Researcher: The target is a DUF559 domain-containing protein from the Terrabacteria group: MRRKQNTPTARTMRHDPTNSEEVLWERLRNRKVAGLKFRRQHTIDRFIVDFFCAEAHLVIEVDGLIHDEPNADAERQEILETLGLRVLRFTNEQILKSLKDVVDQITQSTTPPPE

The starting binder is a nanobody: QVQLAESGGGLVQPGGSLRLSCSASGGTDDILIMGWYRQAPGKQRELVASIAIGYGGRTNYADSVKGRFTISRDNVEKRVYLEMNNLKPEDTAVYYCNALGESGSYWGQGTQVTVSS

In silico complex, binder last:
């Protein structure tokens, strides 16, 4: 168990989601993407997803490197897709080094396809 | 807990039409998406159509029903409809209403739709 420092440590405040998730959240919050409301850490079924836009039926997951469980991730994605949700996954590196491309892909996924 | 009540299922001939209705009541969870799923015997439950409850009401349809089915909601925002036109035998299934809220997912009991000569 982590040390009882009582001061929020950099590790506690910076757990992996703090770096890349926070960077992406700043681009998604306040309806900055297509005027759409994104939610953070939202519960869907038995899962807590990193970001969720109900209006676009879109889930965004930031993959953690140490928690890649291929079978569990595939089952999670299948369940979310069975609920009619599209799932986009980005690595921490994509978010930190290619944020514009990440936001462009998200924006494209919120746009209905042409007839 | 949010409770869902479905109606409108039945027996219909190929090429016919049905309209399903689902209402959500009870509970304190804010509903974000409502939709219809179906399950035929021996098959997995699959999405038919869903609609976001927020402004704009964006919809999502399974490819197999596009152009034939239309999901809509009334101005109360906690009731949705599925207009099913040009029904085919492969549309035969139990149809379930689903509501996705801020804190949970809720399912109706299902209504049978049978498309048969």
């Amino acid at each position: 168990m982590r040390r009882k420092q009582n001061t929020p440590t950099a590790r506690t405040m910076r757990h992996d989601p703090t770096n890349s998730e926070e960077v992406l959240w700043e681009r998604l919050r306040n309806r900055k993407v297509a005027g759409l409301k994104f939610r953070r850490q939202h519960t869907i079924d038995r899962f807590i997803v990193d970001f969720f836009c109900a209006e676009a039926h879109l889930v965004i997951e930031v993959d953690g490197l140490i928690h890649d469980e291929p079978n569990a991730d595939a089952e999670r994605q299948e369940i979310l897709e069975t609920l009619g949700l599209r799932v986009l996954r980005f690595t921490n590196e994509q978010i930190l080094k290619s944020l514009k491309d990440v936001v462009d892909q998200i924006t494209q996924s919120t746009t209905p396809p042409p007839e | 807990q949010v409770q869902l009540a479905e109606s409108g299922g039945g027996l219909v001939q190929p090429g016919g039409s049905l309209r399903l209705s689902c209402s959500a009541s009870g509970g304190t969870d804010d509903i974000l998406i409502m939709g219809w799923y179906r399950q035929a015997p021996g098959k997995q439950r699959e999405l038919v159509a869903s609609i976001a409850i927020g402004y704009g009401g964006r919809t999502n349809y399974a490819d197999s029903v596009k152009g034939r089915f239309t999901i809509s909601r009334d101005n109360v925002e906690k009731r949705v409809y599925l207009e099913m036109n040009n029904l085919k035998p492969e549309d035969t299934a139990v149809y379930y209403c689903n509501a996705l809220g801020e804190s949970g997912s809720y399912w109706g009991q299902g209504t049978q739709v049978t498309v048969s000569s």

How does it sit?

Modeller: All structures and binding outcomes here are computed, not measured. Numbering runs sequentially along each chain, without an antibody scheme. The binder's CDR1 and CDR2 loops cover target A54, E55 and H57, while CDR3 reaches target R39, H42, I44 and F52. Framework Y37 and W107 rest against target L83, and framework N60 hydrogen-bonds to the backbone of target G84.

Researcher: In CDR2, R58 lies against target E55 and hydrogen-bonds to the backbone of target T110. With R58S, is predicted binding tightened or loosened?

Modeller: Loosened, by the look of it, and no reliable pose emerges. Serine is probably too short to replace those contacts.

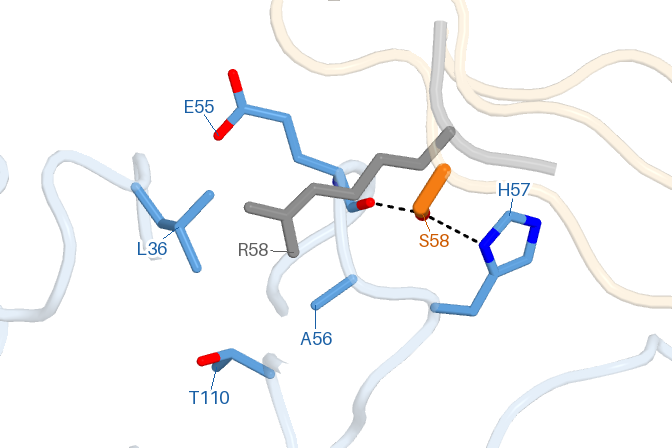
R58S near target E55 and T110, with the old side chain gray, the new one orange and target residues blue. Only one of the repeated predictions is pictured each time, with dashes for its possible hydrogen bonds; the text goes by what most predictions agree on, which may be fewer bonds.

Researcher: CDR3's E102 forms a salt bridge with target R39 and touches target H42. Could E102L boost predicted affinity?

Modeller: No, it likely reduces it. The binder's placement becomes uncertain, plausibly because leucine cannot pair with arginine's positive charge.

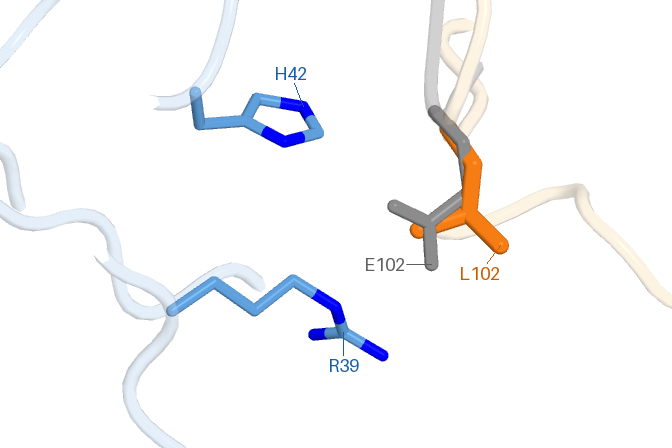
E102L beside target R39 and H42.

Researcher: Binder L32 contacts target R39 and A54, and binder I33 meets target A54 and H57. Binder S50 hydrogen-bonds to that histidine, and binder A52 touches target E55. Do L32E, I33S, S50L and A52R together damage the interface?

Modeller: Yes, predicted binding suffers badly, with no dependable pose. Losing two hydrophobic CDR1 side chains may matter, but the four effects cannot be separated.

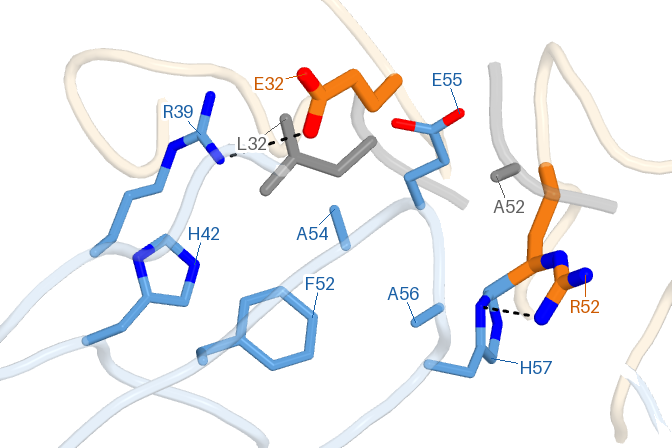
L32E and A52R near target R39, A54 and E55.

Researcher: With E102A trimming the glutamate that pairs with target R39, does modelled binding tighten or loosen?

Modeller: It appears to loosen, leaving the pose unresolved. A small side chain fails too, which suggests the missing charge matters more than leucine's bulk.

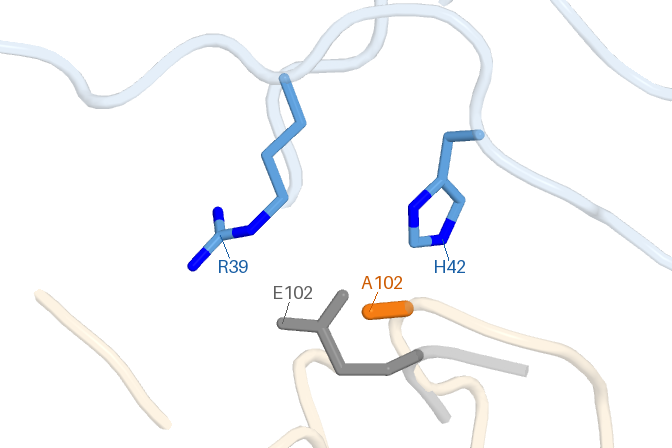
E102A beside target R39 and H42.

Researcher: CDR2's I51 only grazes target H57. Could I51Y boost binding?

Modeller: No, predicted binding stays level, so isoleucine remains. The tyrosine finds no lasting contact, suggesting this position contributes little directly.

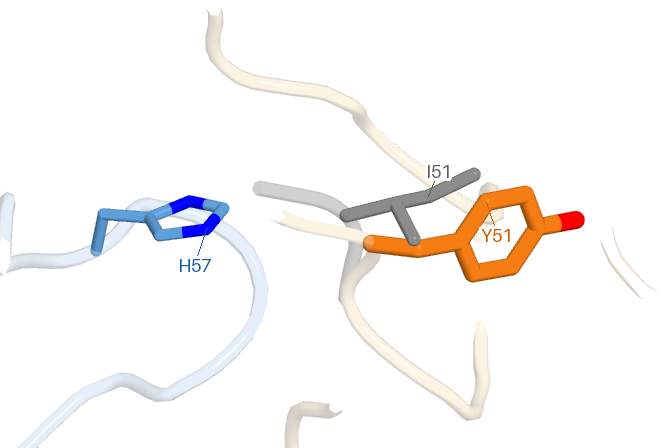
I51Y near target H57.

Researcher: Does E102Y, putting an aromatic ring in place of the salt bridge to target R39, damage the interface?

Modeller: Yes, predicted binding drops sharply, with no trustworthy pose. Tyrosine lacks the charge and may also crowd the site.

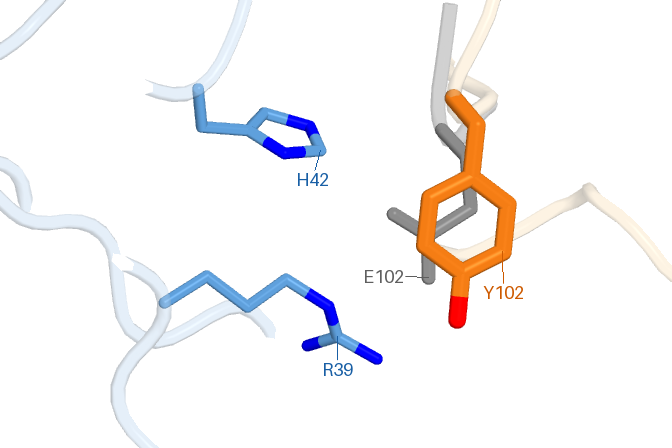
E102Y overlaid on the earlier design's pose, beside target R39 and H42.

Researcher: CDR3's L100 rests on target I44 and F52. Is L100M expected to tighten or loosen binding?

Modeller: To tighten it greatly, making this variant the running best. Methionine contacts target L83 instead. Its flexible, unbranched chain may fit this hydrophobic patch better.

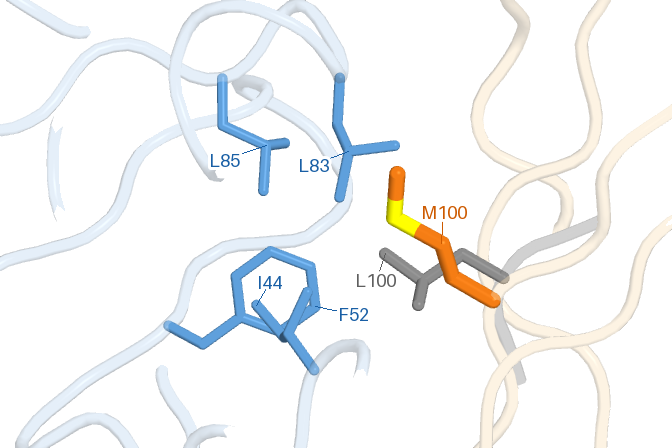
L100M among target I44, F52, L83 and L85.

Researcher: Binder I33 now touches target F52, A54 and H57, while binder G56 has no stable contact. Binder M100 meets target L83, and binder E102 pairs with target R39. Could I33Y, G56Y, M100F and E102L boost binding?

Modeller: No, predicted binding falls steeply and the pose is uncertain. E102L was already unfavorable alone, but the three new rings may contribute.

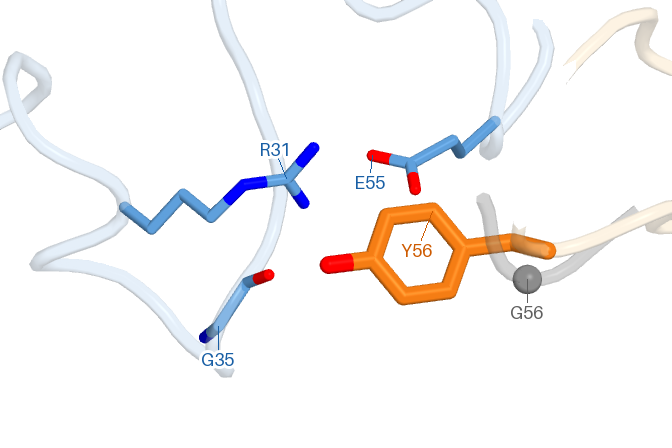
G56Y overlaid on the earlier design's pose, near target R31, G35 and E55.

Researcher: Does G56L alone, at that CDR2 position with no stable contact, damage the interface?

Modeller: No, it is predicted to benefit binding and joins the running best. Leucine lies against target E55, and the backbones of binder Y55, L56 and G57 all hydrogen-bond to that residue. Replacing a flexible glycine may settle the loop.

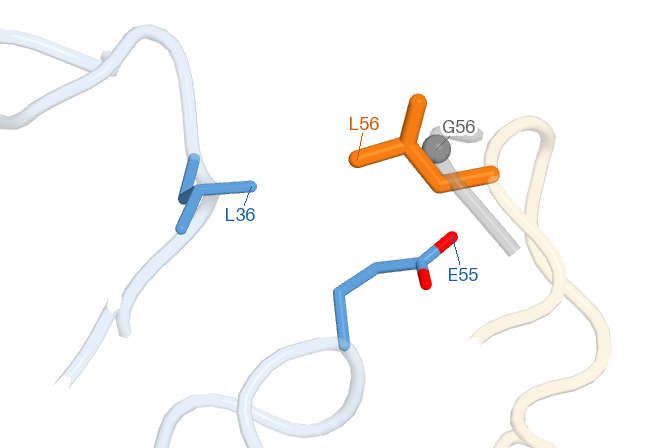
G56L near target L36 and E55.

Researcher: Binder E102 still bridges to target R39. With E102Q, is modelled binding tightened or loosened?

Modeller: Loosened, it seems. Glutamine only brushes target R39, H42 and T43. Binder L32 gains contact with target F52, but binder S105 loses its hydrogen bond to the backbone of target D45. Since glutamine nearly matches glutamate in shape, charge is the likely difference.

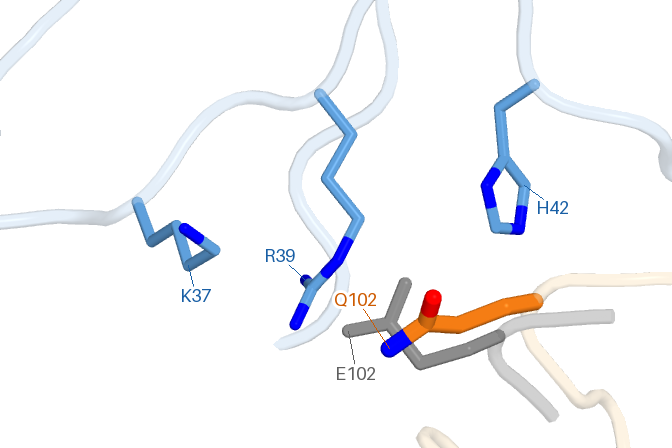
E102Q near target K37, R39 and H42.

Researcher: CDR3's S103 makes no persistent contact. Could S103Y boost affinity?

Modeller: No, predicted affinity is about unchanged, and serine stays. The ring just skims target T43, probably too lightly to help.

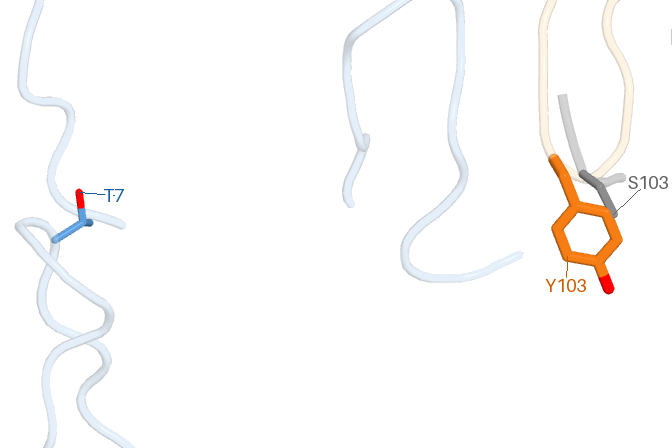
S103Y with target T7.

Researcher: Binder I53 has no stable contact, and the backbones of binder Y55 and R58 hydrogen-bond to target E55. That arginine also reaches target T110 and P112, while binder S105 bonds to target D45's backbone. Do I53F, Y55G, R58I and S105I damage the interface?

Modeller: No, predicted binding improves, and all four enter the running best. Binder I58 packs against target H57, binder I105 against target D45, and binder M100 adds target F52. Binder G55 keeps the backbone bond, while F53 makes no lasting contact. Binder I33 loses target F52, and binder L56 loses target E55. The new packing may outweigh the losses, but no single mutation can be credited.

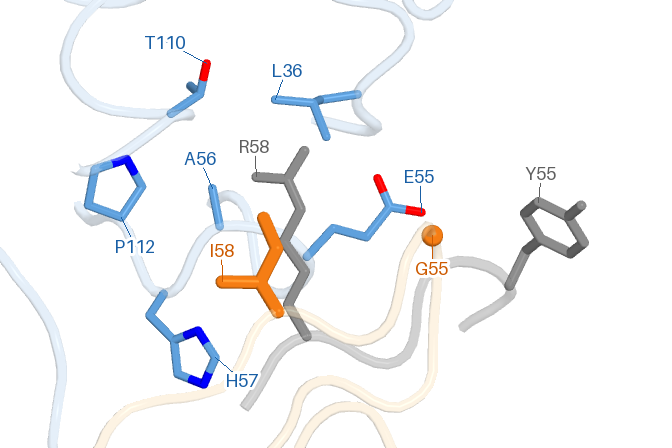
R58I and Y55G near target E55, H57, T110 and P112.

Researcher: Binder I58 now leans on target H57. Does I58S tighten or loosen predicted binding?

Modeller: It loosens it. Serine touches target A56 and hydrogen-bonds to target H57, but binder Y37 stops packing against target L83. As with R58S, a small polar residue seems a poor substitute for a larger one here.

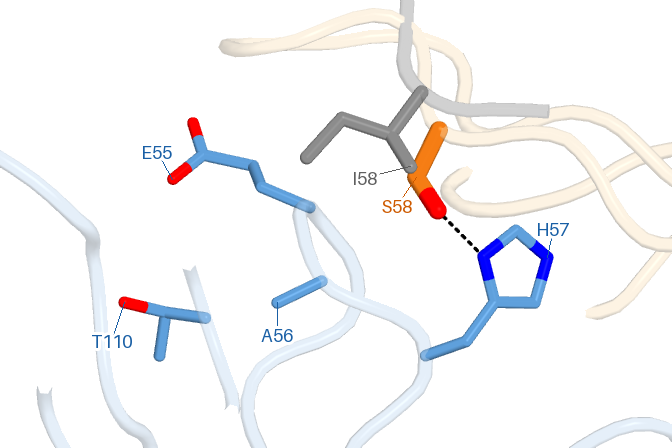
I58S near target E55, A56 and H57.

Researcher: CDR1's L32 sits against target R39 and A54. Could L32I boost binding?

Modeller: No, predicted binding is much weaker. Yet isoleucine keeps both contacts and adds target F52, while binder I58 gains target E55 and binder N60 gains target H57. The contacts don't explain this result, though branching next to the backbone might strain the loop.

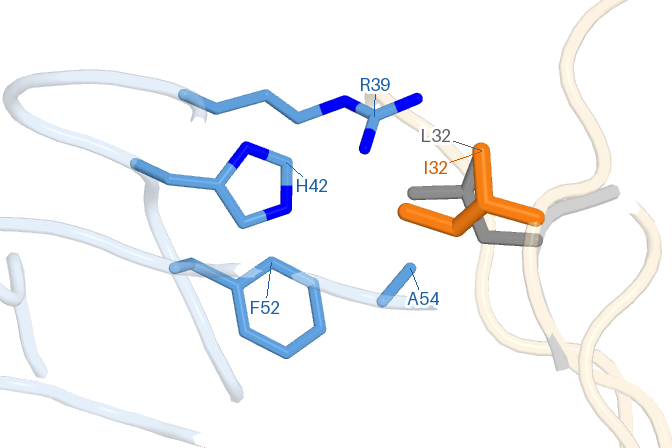
L32I among target R39, F52 and A54.

Researcher: Binder S50 hydrogen-bonds to target H57. Does S50A damage the interface?

Modeller: No, predicted binding holds, though the running best keeps serine. Alanine hardly reaches the histidine, but binder I58's backbone now bonds to it, perhaps compensating. Binder M100 trades target F52 for L85.

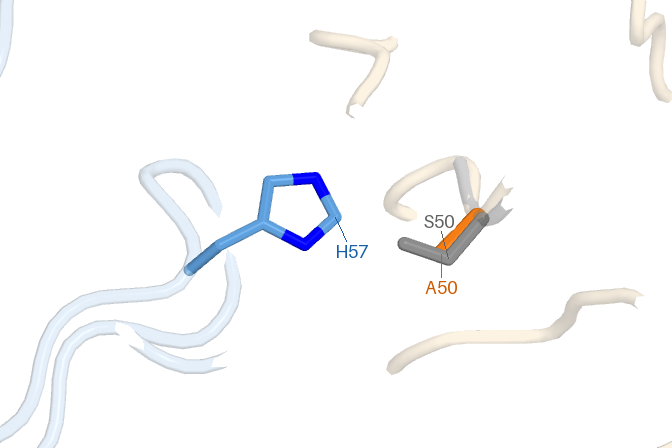
S50A beside target H57.

Researcher: Binder I58 contacts target H57, and binder M100 contacts target F52 and L83. Binder G101 grazes target H42, and binder E102 pairs with target R39. With I58R, M100L, G101A and E102D, is modelled binding tightened or loosened?

Modeller: Loosened considerably. The arginine reaches target L36, E55 and T110, the leucine keeps only target F52, and the alanine has no stable contact. Aspartate merely brushes target R39 and H42, perhaps too short for the salt bridge. Reversing L100M may also cost something, but neither cause is isolated.

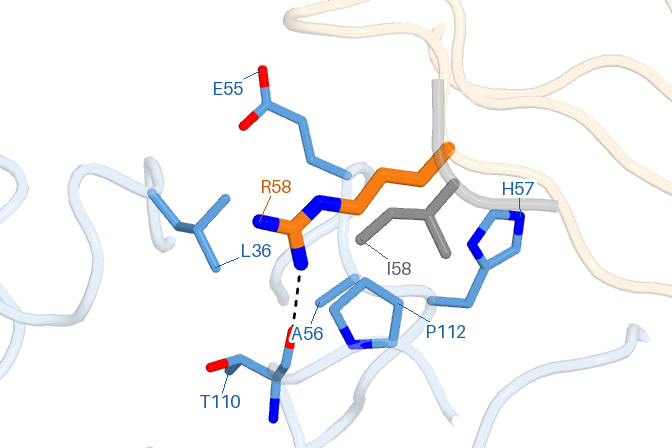
I58R near target L36, E55 and T110.

Researcher: Binder L32 meets target R39 and A54. At target E55, binder A52 packs, G54 makes slight contact and G55 forms a backbone hydrogen bond. Could L32Y, A52I, G54L and G55N boost binding?

Modeller: No, a large loss is predicted, without a credible pose. All four residues grow, so crowding is possible, but the cause is unresolved.

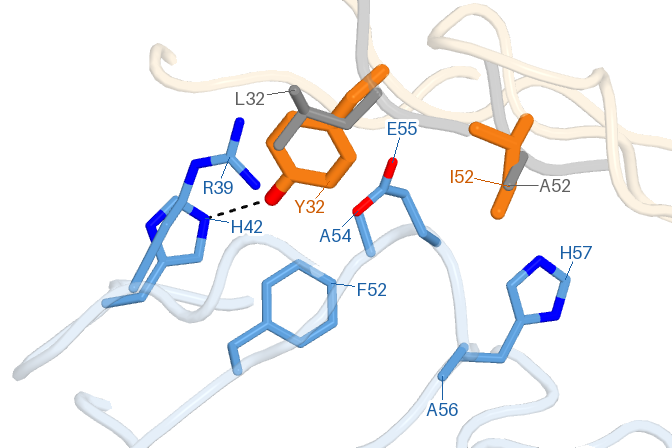
L32Y and A52I near target R39, A54 and E55.

Researcher: Binder L32 and I33 cover target R39, A54 and H57, binder G54 skims target E55, and binder I58 touches target H57. Do L32M, I33S, G54S and I58R damage the interface?

Modeller: Yes, predicted binding suffers severely, and no clear pose remains. Disturbed CDR1 packing would fit the L32I result, although any of the four could contribute.

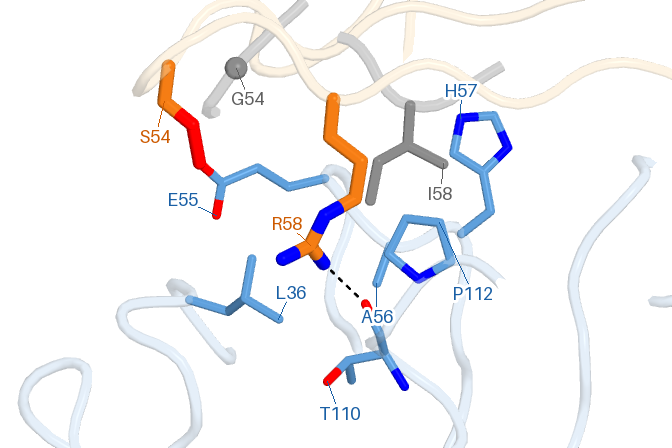
I58R and G54S near target E55, H57 and T110.

Researcher: Which design is best overall?

Modeller: The variant carrying I53F, Y55G, G56L, R58I, L100M and S105I, which has a confidently modelled interface and far better predicted binding than the start: QVQLAESGGGLVQPGGSLRLSCSASGGTDDILIMGWYRQAPGKQRELVASIAFGGLGITNYADSVKGRFTISRDNVEKRVYLEMNNLKPEDTAVYYCNAMGESGIYWGQGTQVTVSS

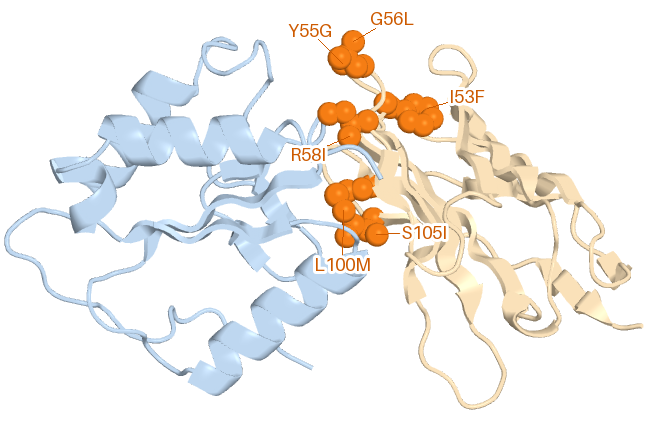
The final complex, target pale blue and binder pale orange, with side chains that differ from the start as orange spheres.

Researcher: What does this target want from a binder?

Modeller: The predictions favor glutamate at binder position 102 to pair with target R39, methionine at 100 against target F52 and L83, and leucine at 32 against target R39 and A54. In CDR2, they favor leucine over glycine at 56 and isoleucine over serine at 58, beside target H57.

Binder I33, Y37, A52, G55, N60 and I105 complete the modelled interface, though none is changed alone. Binder positions 50, 51 and 103 tolerate the substitutions tried, without gain. The predictions argue against removing the charge at 102, placing serine at 58, or replacing binder L32, even with its isomer isoleucine.